User: The target is a flavodoxin-like domain-containing protein from an unclassified Alkalibacterium.

Target sequence: MMRTLIVYATKYGSTEKFAHLLGDKLHDDVDYLEVKSSVNKDLIHFDTIIIGGPIYMGQIRKDITSFCEDHLEMLKSKRLGLFVCGMQNEDVIKDELQSSFPSELIQQASVTAHFGGQFQFEDMSFFDKAITKKIVKISSDYSDVREETIKAFAQTMNTKVDD

Starting nanobody, numbered sequentially: QVKLEESGGGSVQAGGSLRLSCAASGHTARFVSMGWFRQVPGKEREGVARINASSGSTWYADSVRDRFTISQDNAKNTVYLQMNSLKLEDTAIYYCTLRYTPAGLPFVLVNVWGQGTQVTVSS

Structure prediction before any mutation:
């Protein structure tokens, strides 16, 4: 029985939602780990690790990068998938995908993808609302769930590895 | 859906040359980069060479620089690794890799690996 761990960081719940949308499409038993700060998790029992987080102002949350750096050698031995969430346009996504994770993990990952973004504007903190209004030019709810991307990601992760 | 098939491996004396080929097959995709990794059993895979599919820019590991040359034939979806001045240390399984974006899925990057081809260098 293959086991998958989905590791994610989230602030307002949207990345958690994407993690569960993905997990529902996987064939393996799926466990979830939210990374809030420095977390030391024993990964040895998982065959597949999927790691995802939100990008804000061109940067993935550092909780994710810290997790990746802290577990780098173990992660390099796993079947790996990587995802990001946010409001990015197609033009910059490849660069942001490849820069959001350590290059060794980008090379190891079977698939890397941008799942789109979703947020409830009125649930944001005052500071985040101000940034979203002023810099991103959005003052309303946003939803761009890329279902076909999530499905394709899941299909890649579900492919039997008979190397 | 893209599959990679390596060829050209084998045995050669130190100082000799081999040319590896890797052909990509499958339906429409936009290739981002192709490359070669190698692995000695019991050790980590290491990058050998990579080429950007659109720009043609190349990268080489220090251990193979000036001895190995990566090149591509976009019409045949094939990448080559010319290995000259081979050393005993070059003995490994060589894997072709491809990073691509599937047709109709611009937000996805997929990495595909070949099954590997053995290169054995003897004295």
């Amino acid at each position: 029985m293959m086991r998958t761990l989905i590791v994610y960081a989230t602030k307002y719940g949207s990345t958690e939602k994407f993690a569960h949308l993905l997990g529902d499409k996987l064939h393996d038993d799926v466990d979830y780990l939210e990374v809030k700060s420095s977390v030391n998790k024993d990964l040895i029992h998982f065959d597949t690790i999927i790691i995802g987080g939100p990008i804000y102002m061109g940067q993935i949350r550092k909780d994710i990068t810290s997790f990746c750096e802290d577990h780098l050698e173990m992660l390099k031995s796993k079947r790996l998938g990587l995802f990001v969430c946010g409001m990015q346009n197609e033009d910059v996504i490849k660069d942001e995908l490849q820069s959001s994770f350590p290059s060794e993990l980008i090379q190891q990952a079977s698939v890397t993808a941008h799942f789109g973004g979703q947020f409830q504007f009125e649930d944001m903190s005052f500071f985040d609302k101000a940034i979203t209004k002023k810099i991103v030019k959005i003052s309303s709810d946003y939803s761009d769930v890329r279902e076909e991307t999530i499905k394709a990601f899941a299909q890649t992760m579900n492919t039997k590895v008979d190397d | 859906q893209v599959k990679l098939e390596e060829s050209g491996g084998g045995s050669v004396q130190a100082g000799g040359s081999l040319r590896l080929s890797c052909a990509a097959s499958g339906h429409t995709a936009r290739f981002v980069s192709m490359g070669w990794f190698r692995q000695v059993p019991g050790k980590e895979r290491e990058g050998v060479a990579r080429i950007n599919a659109s720009s043609g820019s190349t990268w080489y590991a220090d251990s193979v620089r000036d001895r190995f040359t990566i090149s591509q034939d976009n019409a045949k979806n094939t990448v080559y690794l010319q290995m000259n001045s081979l050393k005993l240390e070059d003995t490994a399984i060589y894997y072709c890799t491809l990073r691509y974006t599937p047709a109709g899925l611009p937000f996805v990057l997929v990495n595909v690996w070949g099954q590997g081809t053995q290169v054995t260098v003897s004295s």

All structures and binding changes here are computed predictions, not laboratory measurements.

Do you estimate that the nanobody replacements Leu109Phe/Val110Tyr strengthen, weaken or preserve binding?

Model: They strengthen it, by this estimate, making this candidate the incumbent. In CDR3, Phe109 keeps leucine's backbone hydrogen bond to target Thr112 and contact with Lys94, and also reaches Ile93 and Leu97. Tyr110 rests on target Val111, which valine only grazed. Better hydrophobic coverage probably helps.

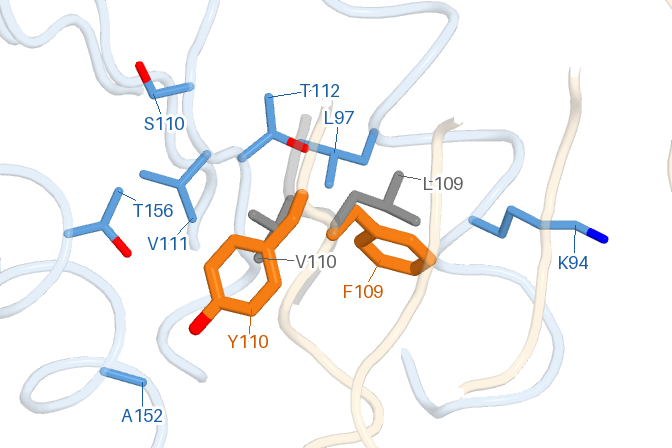
Leu109Phe/Val110Tyr near target Lys94, Leu97 and Val111, with old side chains gray, new ones orange and target residues blue. Dashes in these pictures mark polar contacts in a single prediction; the description keeps to bonds found in a majority of the models.

User: Would swapping the incumbent for Arg99Tyr/Phe107Leu/Asn111Gly improve our hit?

Model: No, a large predicted setback. In the incumbent, Arg99 hydrogen-bonds to target Thr112, Phe107 lies against Glu90, Ile93 and Arg146, and Asn111 bonds to the target's backbone. The candidate has no reliable pose, so the loss cannot be traced.

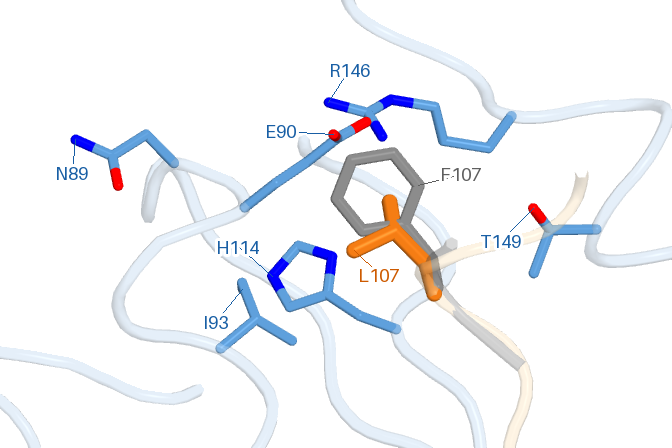
Phe107Leu near target Glu90, Ile93 and Arg146.

User: Is Leu105Trp/Tyr110Asn an improvement or a regression?

Model: A large predicted regression. Trp105 extends leucine's contact from target Glu148 to Ala152. Asn110 trades packing on target Val111 for a hydrogen bond to Thr156, and the binder's Phe109 loses target Ile93. The new contacts may not repay the lost hydrophobic packing.

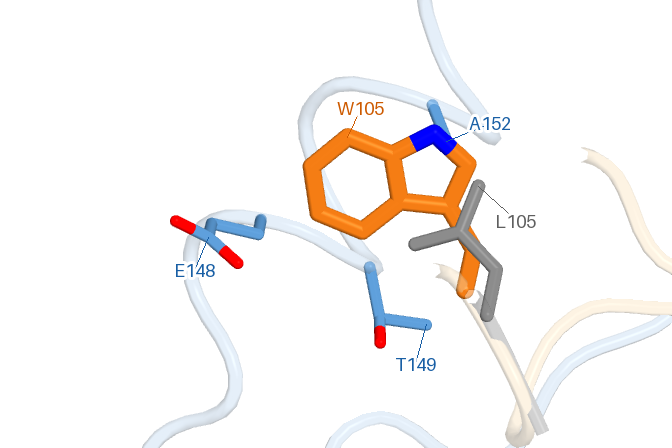
Leu105Trp near target Glu148 and Ala152.

User: What is your estimate for Val32Ile/Pro106Ser/Val112Arg?

Model: Weaker binding, by this estimate. Ile32 in CDR1 touches target Lys94 as valine did, Ser106 adds a hydrogen bond to target Glu90, and Arg112 gains a salt bridge to target Asp163. However, Phe109 loses target Ile93, and removing proline may loosen CDR3.

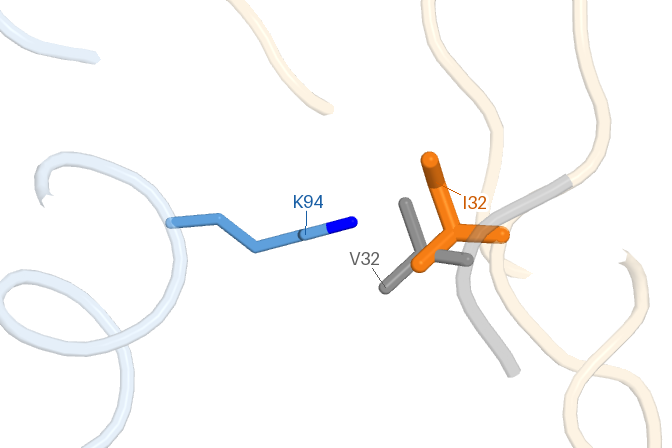
Val32Ile beside target Lys94.

User: Would switching to Asn52Asp/Val108Ile/Tyr110Ile improve our hit?

Model: Yes, a predicted improvement, and the new incumbent. Val108 touched only target Ala113, whereas Ile108 also reaches Val111, Ala152 and Phe153, plausibly filling a hydrophobic patch between strand and helix. Ile110 makes lighter contact than tyrosine, while Asp52 in CDR2 brings negative charge near target Lys94.

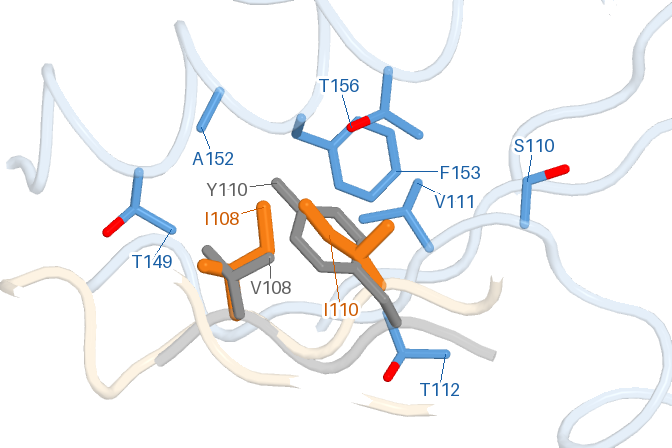
Val108Ile/Tyr110Ile near target Val111, Ala152 and Phe153.

User: Is Phe107Tyr/Ile110Leu an improvement or a regression?

Model: Neither; it is predicted to perform on par, so the incumbent stays. Tyr107 keeps phenylalanine's contacts, including the backbone bond to target His114. Leu110 sits more firmly on target Val111 and Thr156, without evident benefit.

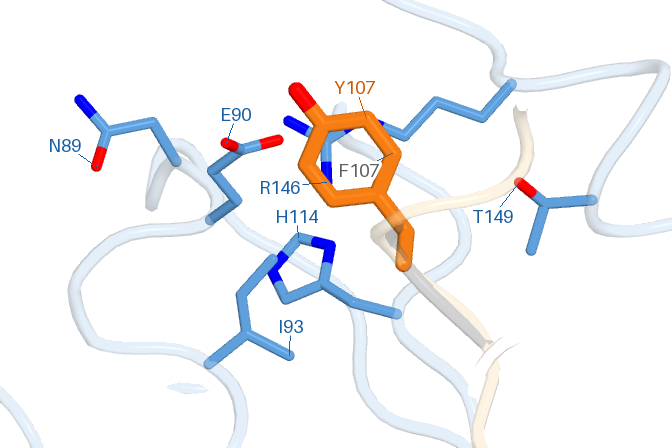
Phe107Tyr near target Ile93, His114 and Arg146.

User: Does Ser54Glu/Arg99Gln/Asn111Arg strengthen, weaken or preserve binding?

Model: It strengthens predicted binding and becomes the incumbent. Arg111 trades asparagine's bonds to the backbone of target Ile106 and Ala109 for one to Gln107, and lies along the target from Gln107 to Ser110. The binder's Phe37 and Arg50 also gain contacts there. Glu54 has no steady partner and Gln99 only brushes the target, so arginine's reach is the likeliest explanation.

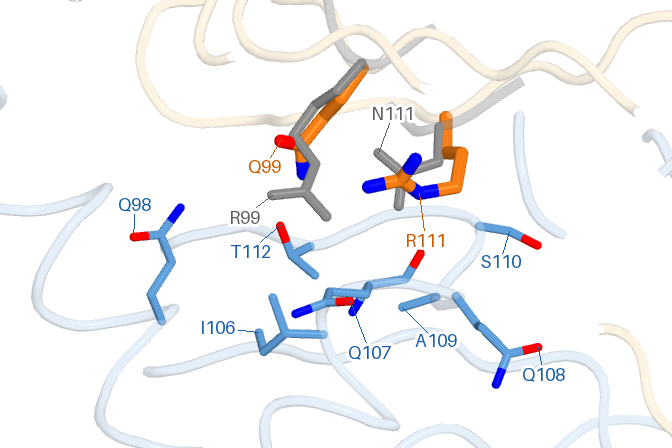
Asn111Arg/Arg99Gln near target Gln107, Ser110 and Thr112.

User: Would swapping the incumbent for Phe109Thr/Ile110Leu/Arg111Gly improve our hit?

Model: No, a predicted setback. Thr109 and Gly111 keep their backbone bonds but lose the side-chain packing on target Lys94, Leu97 and Gln107 through Ser110. Leu110's firmer contact and new bonds from the binder's Gln99 apparently cannot compensate.

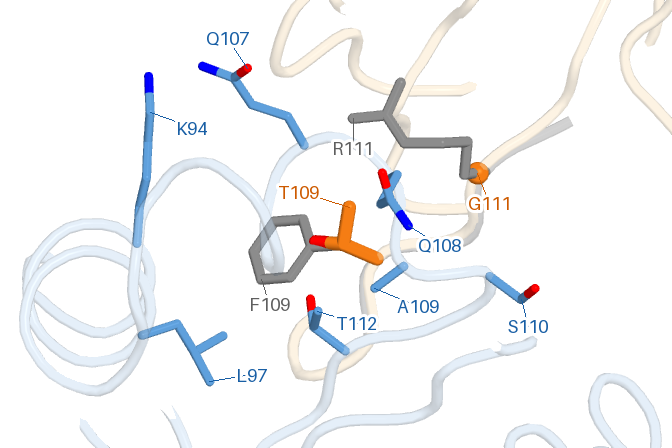
Arg111Gly/Phe109Thr near target Lys94, Leu97 and Gln107.

User: Is Leu105Trp/Phe107Thr/Phe109Lys an improvement or a regression?

Model: A large predicted regression. Trp105 touches more of the target helix, but Thr107 loses target Ile93 and Arg146, and Lys109 loses Lys94 and Leu97. The binder's Asp52 also loses a salt bridge to target Lys94, where added positive charge is probably unwelcome.

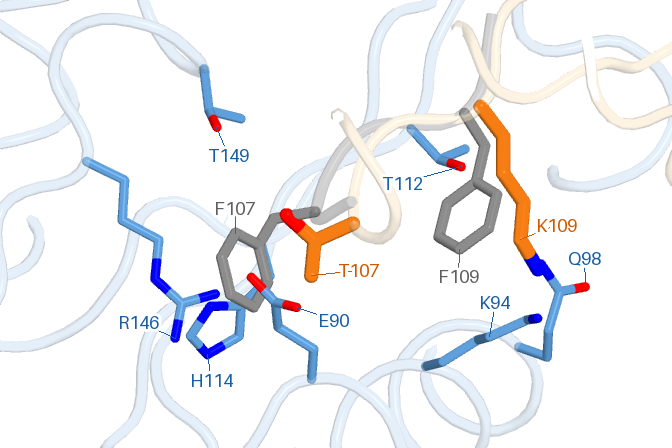
Phe107Thr/Phe109Lys near target Glu90, Lys94 and Arg146.

User: What is your estimate for Ala53Ile/Thr101Ser/Phe107Tyr?

Model: Stronger binding, by this estimate, so it becomes the incumbent. Positions 53 and 101 make no steady contact before or after, and Tyr107 repeats phenylalanine's contacts, so the replacements do not directly explain the gain. It may be indirect: the binder's Glu54 now forms a salt bridge with target Lys94, and its framework Trp113 meets target Gln108.

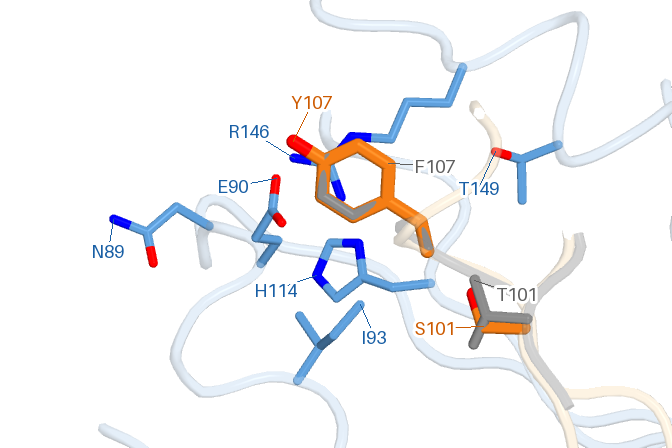
Phe107Tyr/Thr101Ser, with target Glu90, Ile93 and Arg146.

User: Would switching to Glu54Ser/Phe109Ala/Arg111Gln improve our hit?

Model: No, a predicted setback. Ser54 gives up the salt bridge to target Lys94, and Ala109 no longer reaches Lys94 or Leu97. Gln111 still bonds to the target's backbone but covers less of it than arginine. Any of these losses could contribute.

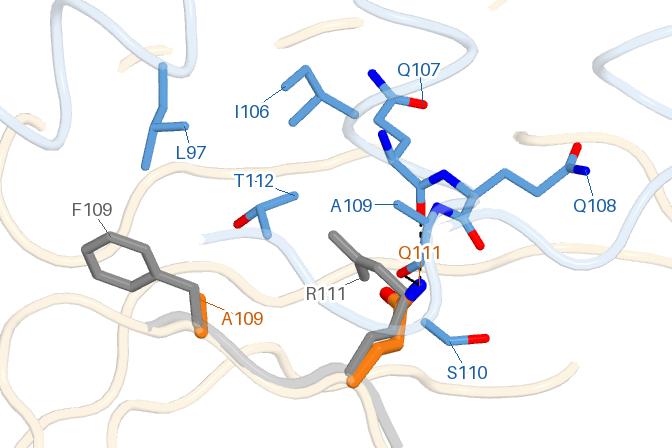
Arg111Gln/Phe109Ala near target Leu97, Gln107 and Ser110.

User: Is Glu54Met/Arg111Glu an improvement or a regression?

Model: A large predicted regression. Neutral Met54 loses the salt bridge to target Lys94. Glu111 retains only target Ser110, probably because a carboxylate cannot donate hydrogen bonds to backbone carbonyls as arginine does. The binder's Arg50 also lets go of target Gln107.

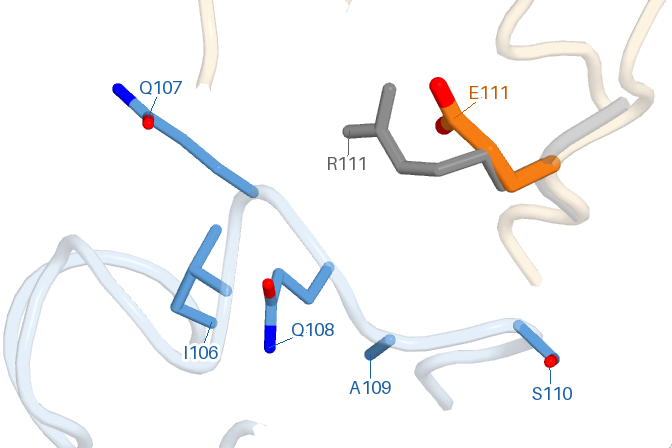
Arg111Glu near target Gln107 through Ser110.

User: Does Arg30Ser/Tyr107Ile/Phe109Trp strengthen, weaken or preserve binding?

Model: It weakens it, by this estimate. Ser30 removes a like charge near target Lys94, and Trp109 adds contacts with target Gln98 and Thr112. But Ile107 loses target Glu90 and Arg146, and Asp52's salt bridge disappears. The missing ring or tryptophan's bulk may shift the fit.

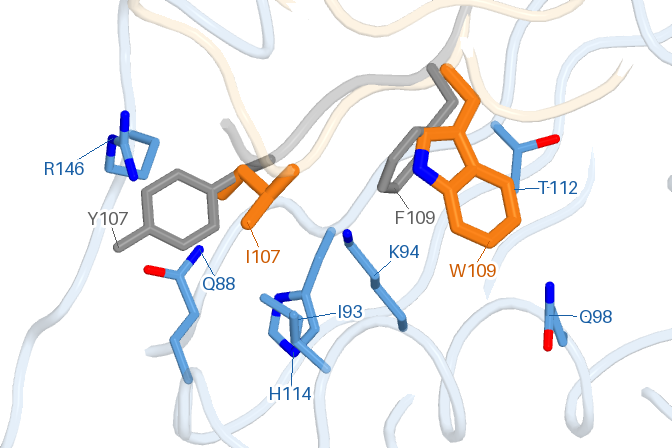
Tyr107Ile/Phe109Trp near target Ile93, Lys94 and Arg146.

User: Would swapping the incumbent for Arg50Thr/Asp52Glu/Tyr107Leu improve our hit?

Model: No, a predicted setback. Thr50 loses target Gln107, and Leu107 gains target Gln88 but loses Glu90 and Arg146. Although Glu52 keeps the negative charge, both CDR2 salt bridges to target Lys94 vanish, suggesting that geometry matters too.

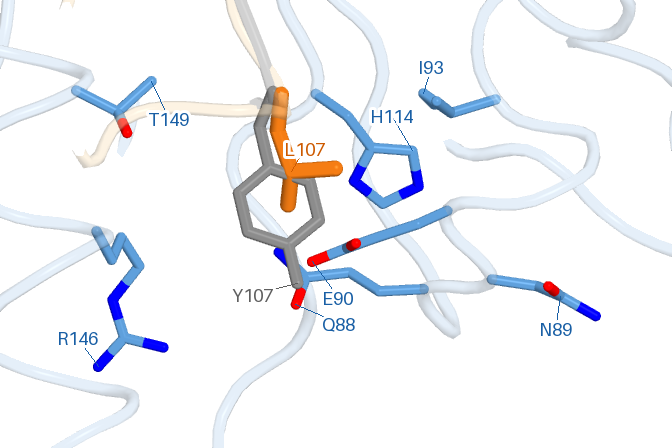
Tyr107Leu near target Gln88, Ile93 and Arg146.

User: Is Asp52Tyr/Tyr107Glu/Arg111Gln an improvement or a regression?

Model: A predicted regression. Glu107 gains a salt bridge to target Arg146 and a hydrogen bond to Thr149, but leaves Glu90. Tyr52 bonds to target Gln98 while both bridges to Lys94 disappear, and Gln111 packs less than arginine. The new polar contacts apparently fall short.

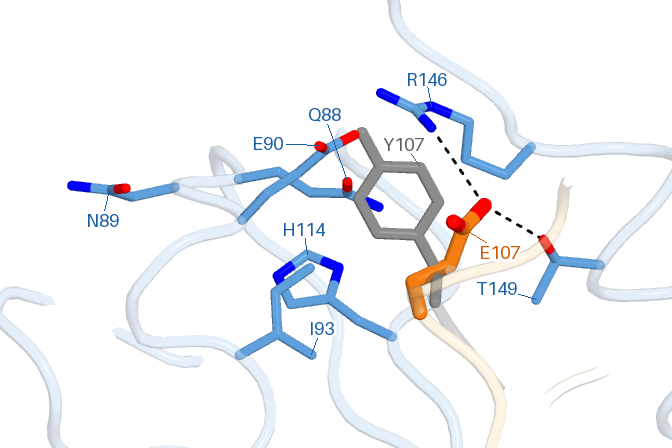
Tyr107Glu near target Arg146 and Thr149.

User: What is your estimate for Asp52Trp/Tyr107His/Ile110Leu?

Model: Much weaker binding, by this estimate. His107 hydrogen-bonds to target Glu90 and Arg146, and Leu110 rests on target Val111 and Thr156. Yet Trp52 finds no steady partner, and both salt bridges to target Lys94 are lost, which plausibly contributes.

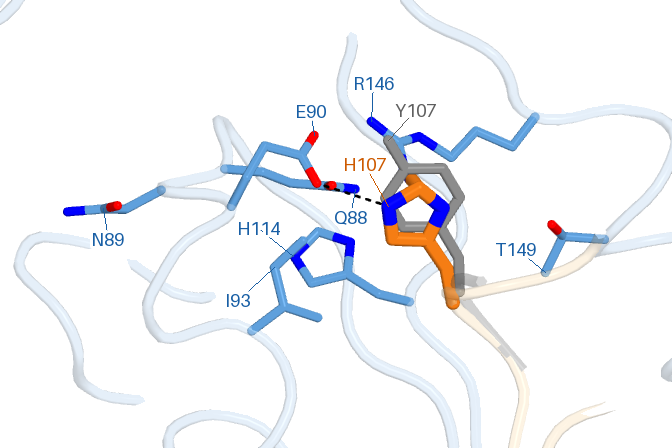
Tyr107His near target Glu90, Ile93 and Arg146.

User: Which design is best overall?

Model: The incumbent formed by Ala53Ile/Thr101Ser/Phe107Tyr, which also carries Asp52, Glu54, Gln99, Ile108, Phe109, Ile110 and Arg111. Its predicted binding is far better than the start's, with a confidently modelled interface.

Its sequence is: QVKLEESGGGSVQAGGSLRLSCAASGHTARFVSMGWFRQVPGKEREGVARIDIESGSTWYADSVRDRFTISQDNAKNTVYLQMNSLKLEDTAIYYCTLQYSPAGLPYIFIRVWGQGTQVTVSS

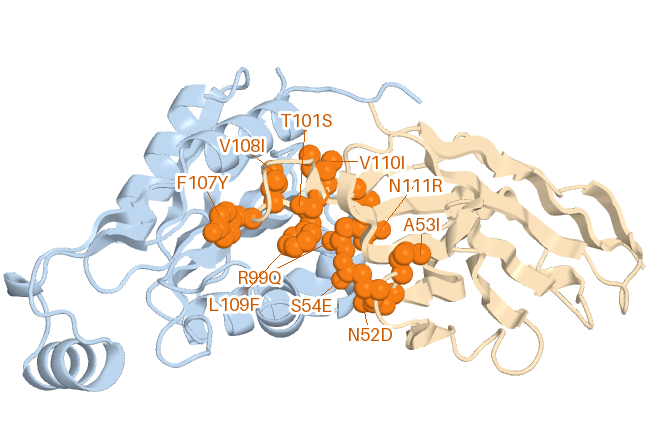
The whole final complex, with the target pale blue, the binder pale orange and side chains that differ from the start as orange spheres.

User: What does this target want from a binder?

Model: The predictions favor a CDR3 whose backbone pairs with target Ser110, Thr112 and His114, with side chains that fill the surrounding surface. That means tyrosine or phenylalanine at binder position 107, against target Glu90, Ile93 and Arg146; isoleucine at 108, in the hydrophobic patch around target Phe153; phenylalanine at 109, on target Lys94 and Leu97; and arginine at 111, along target Gln107 through Ser110. Position 110 seems to accept several hydrophobic residues. In CDR2, they favor Asp52 and Glu54 facing target Lys94, and Arg50 on target Gln107.

They disfavor small or charged residues at binder positions 107 and 109, glycine or glutamate at 111, bulky rings at 52 and tryptophan at 105. Extra polar contacts did not rescue candidates that lost packing or the bridges to target Lys94. Every replacement came with others, so these individual preferences remain inferences.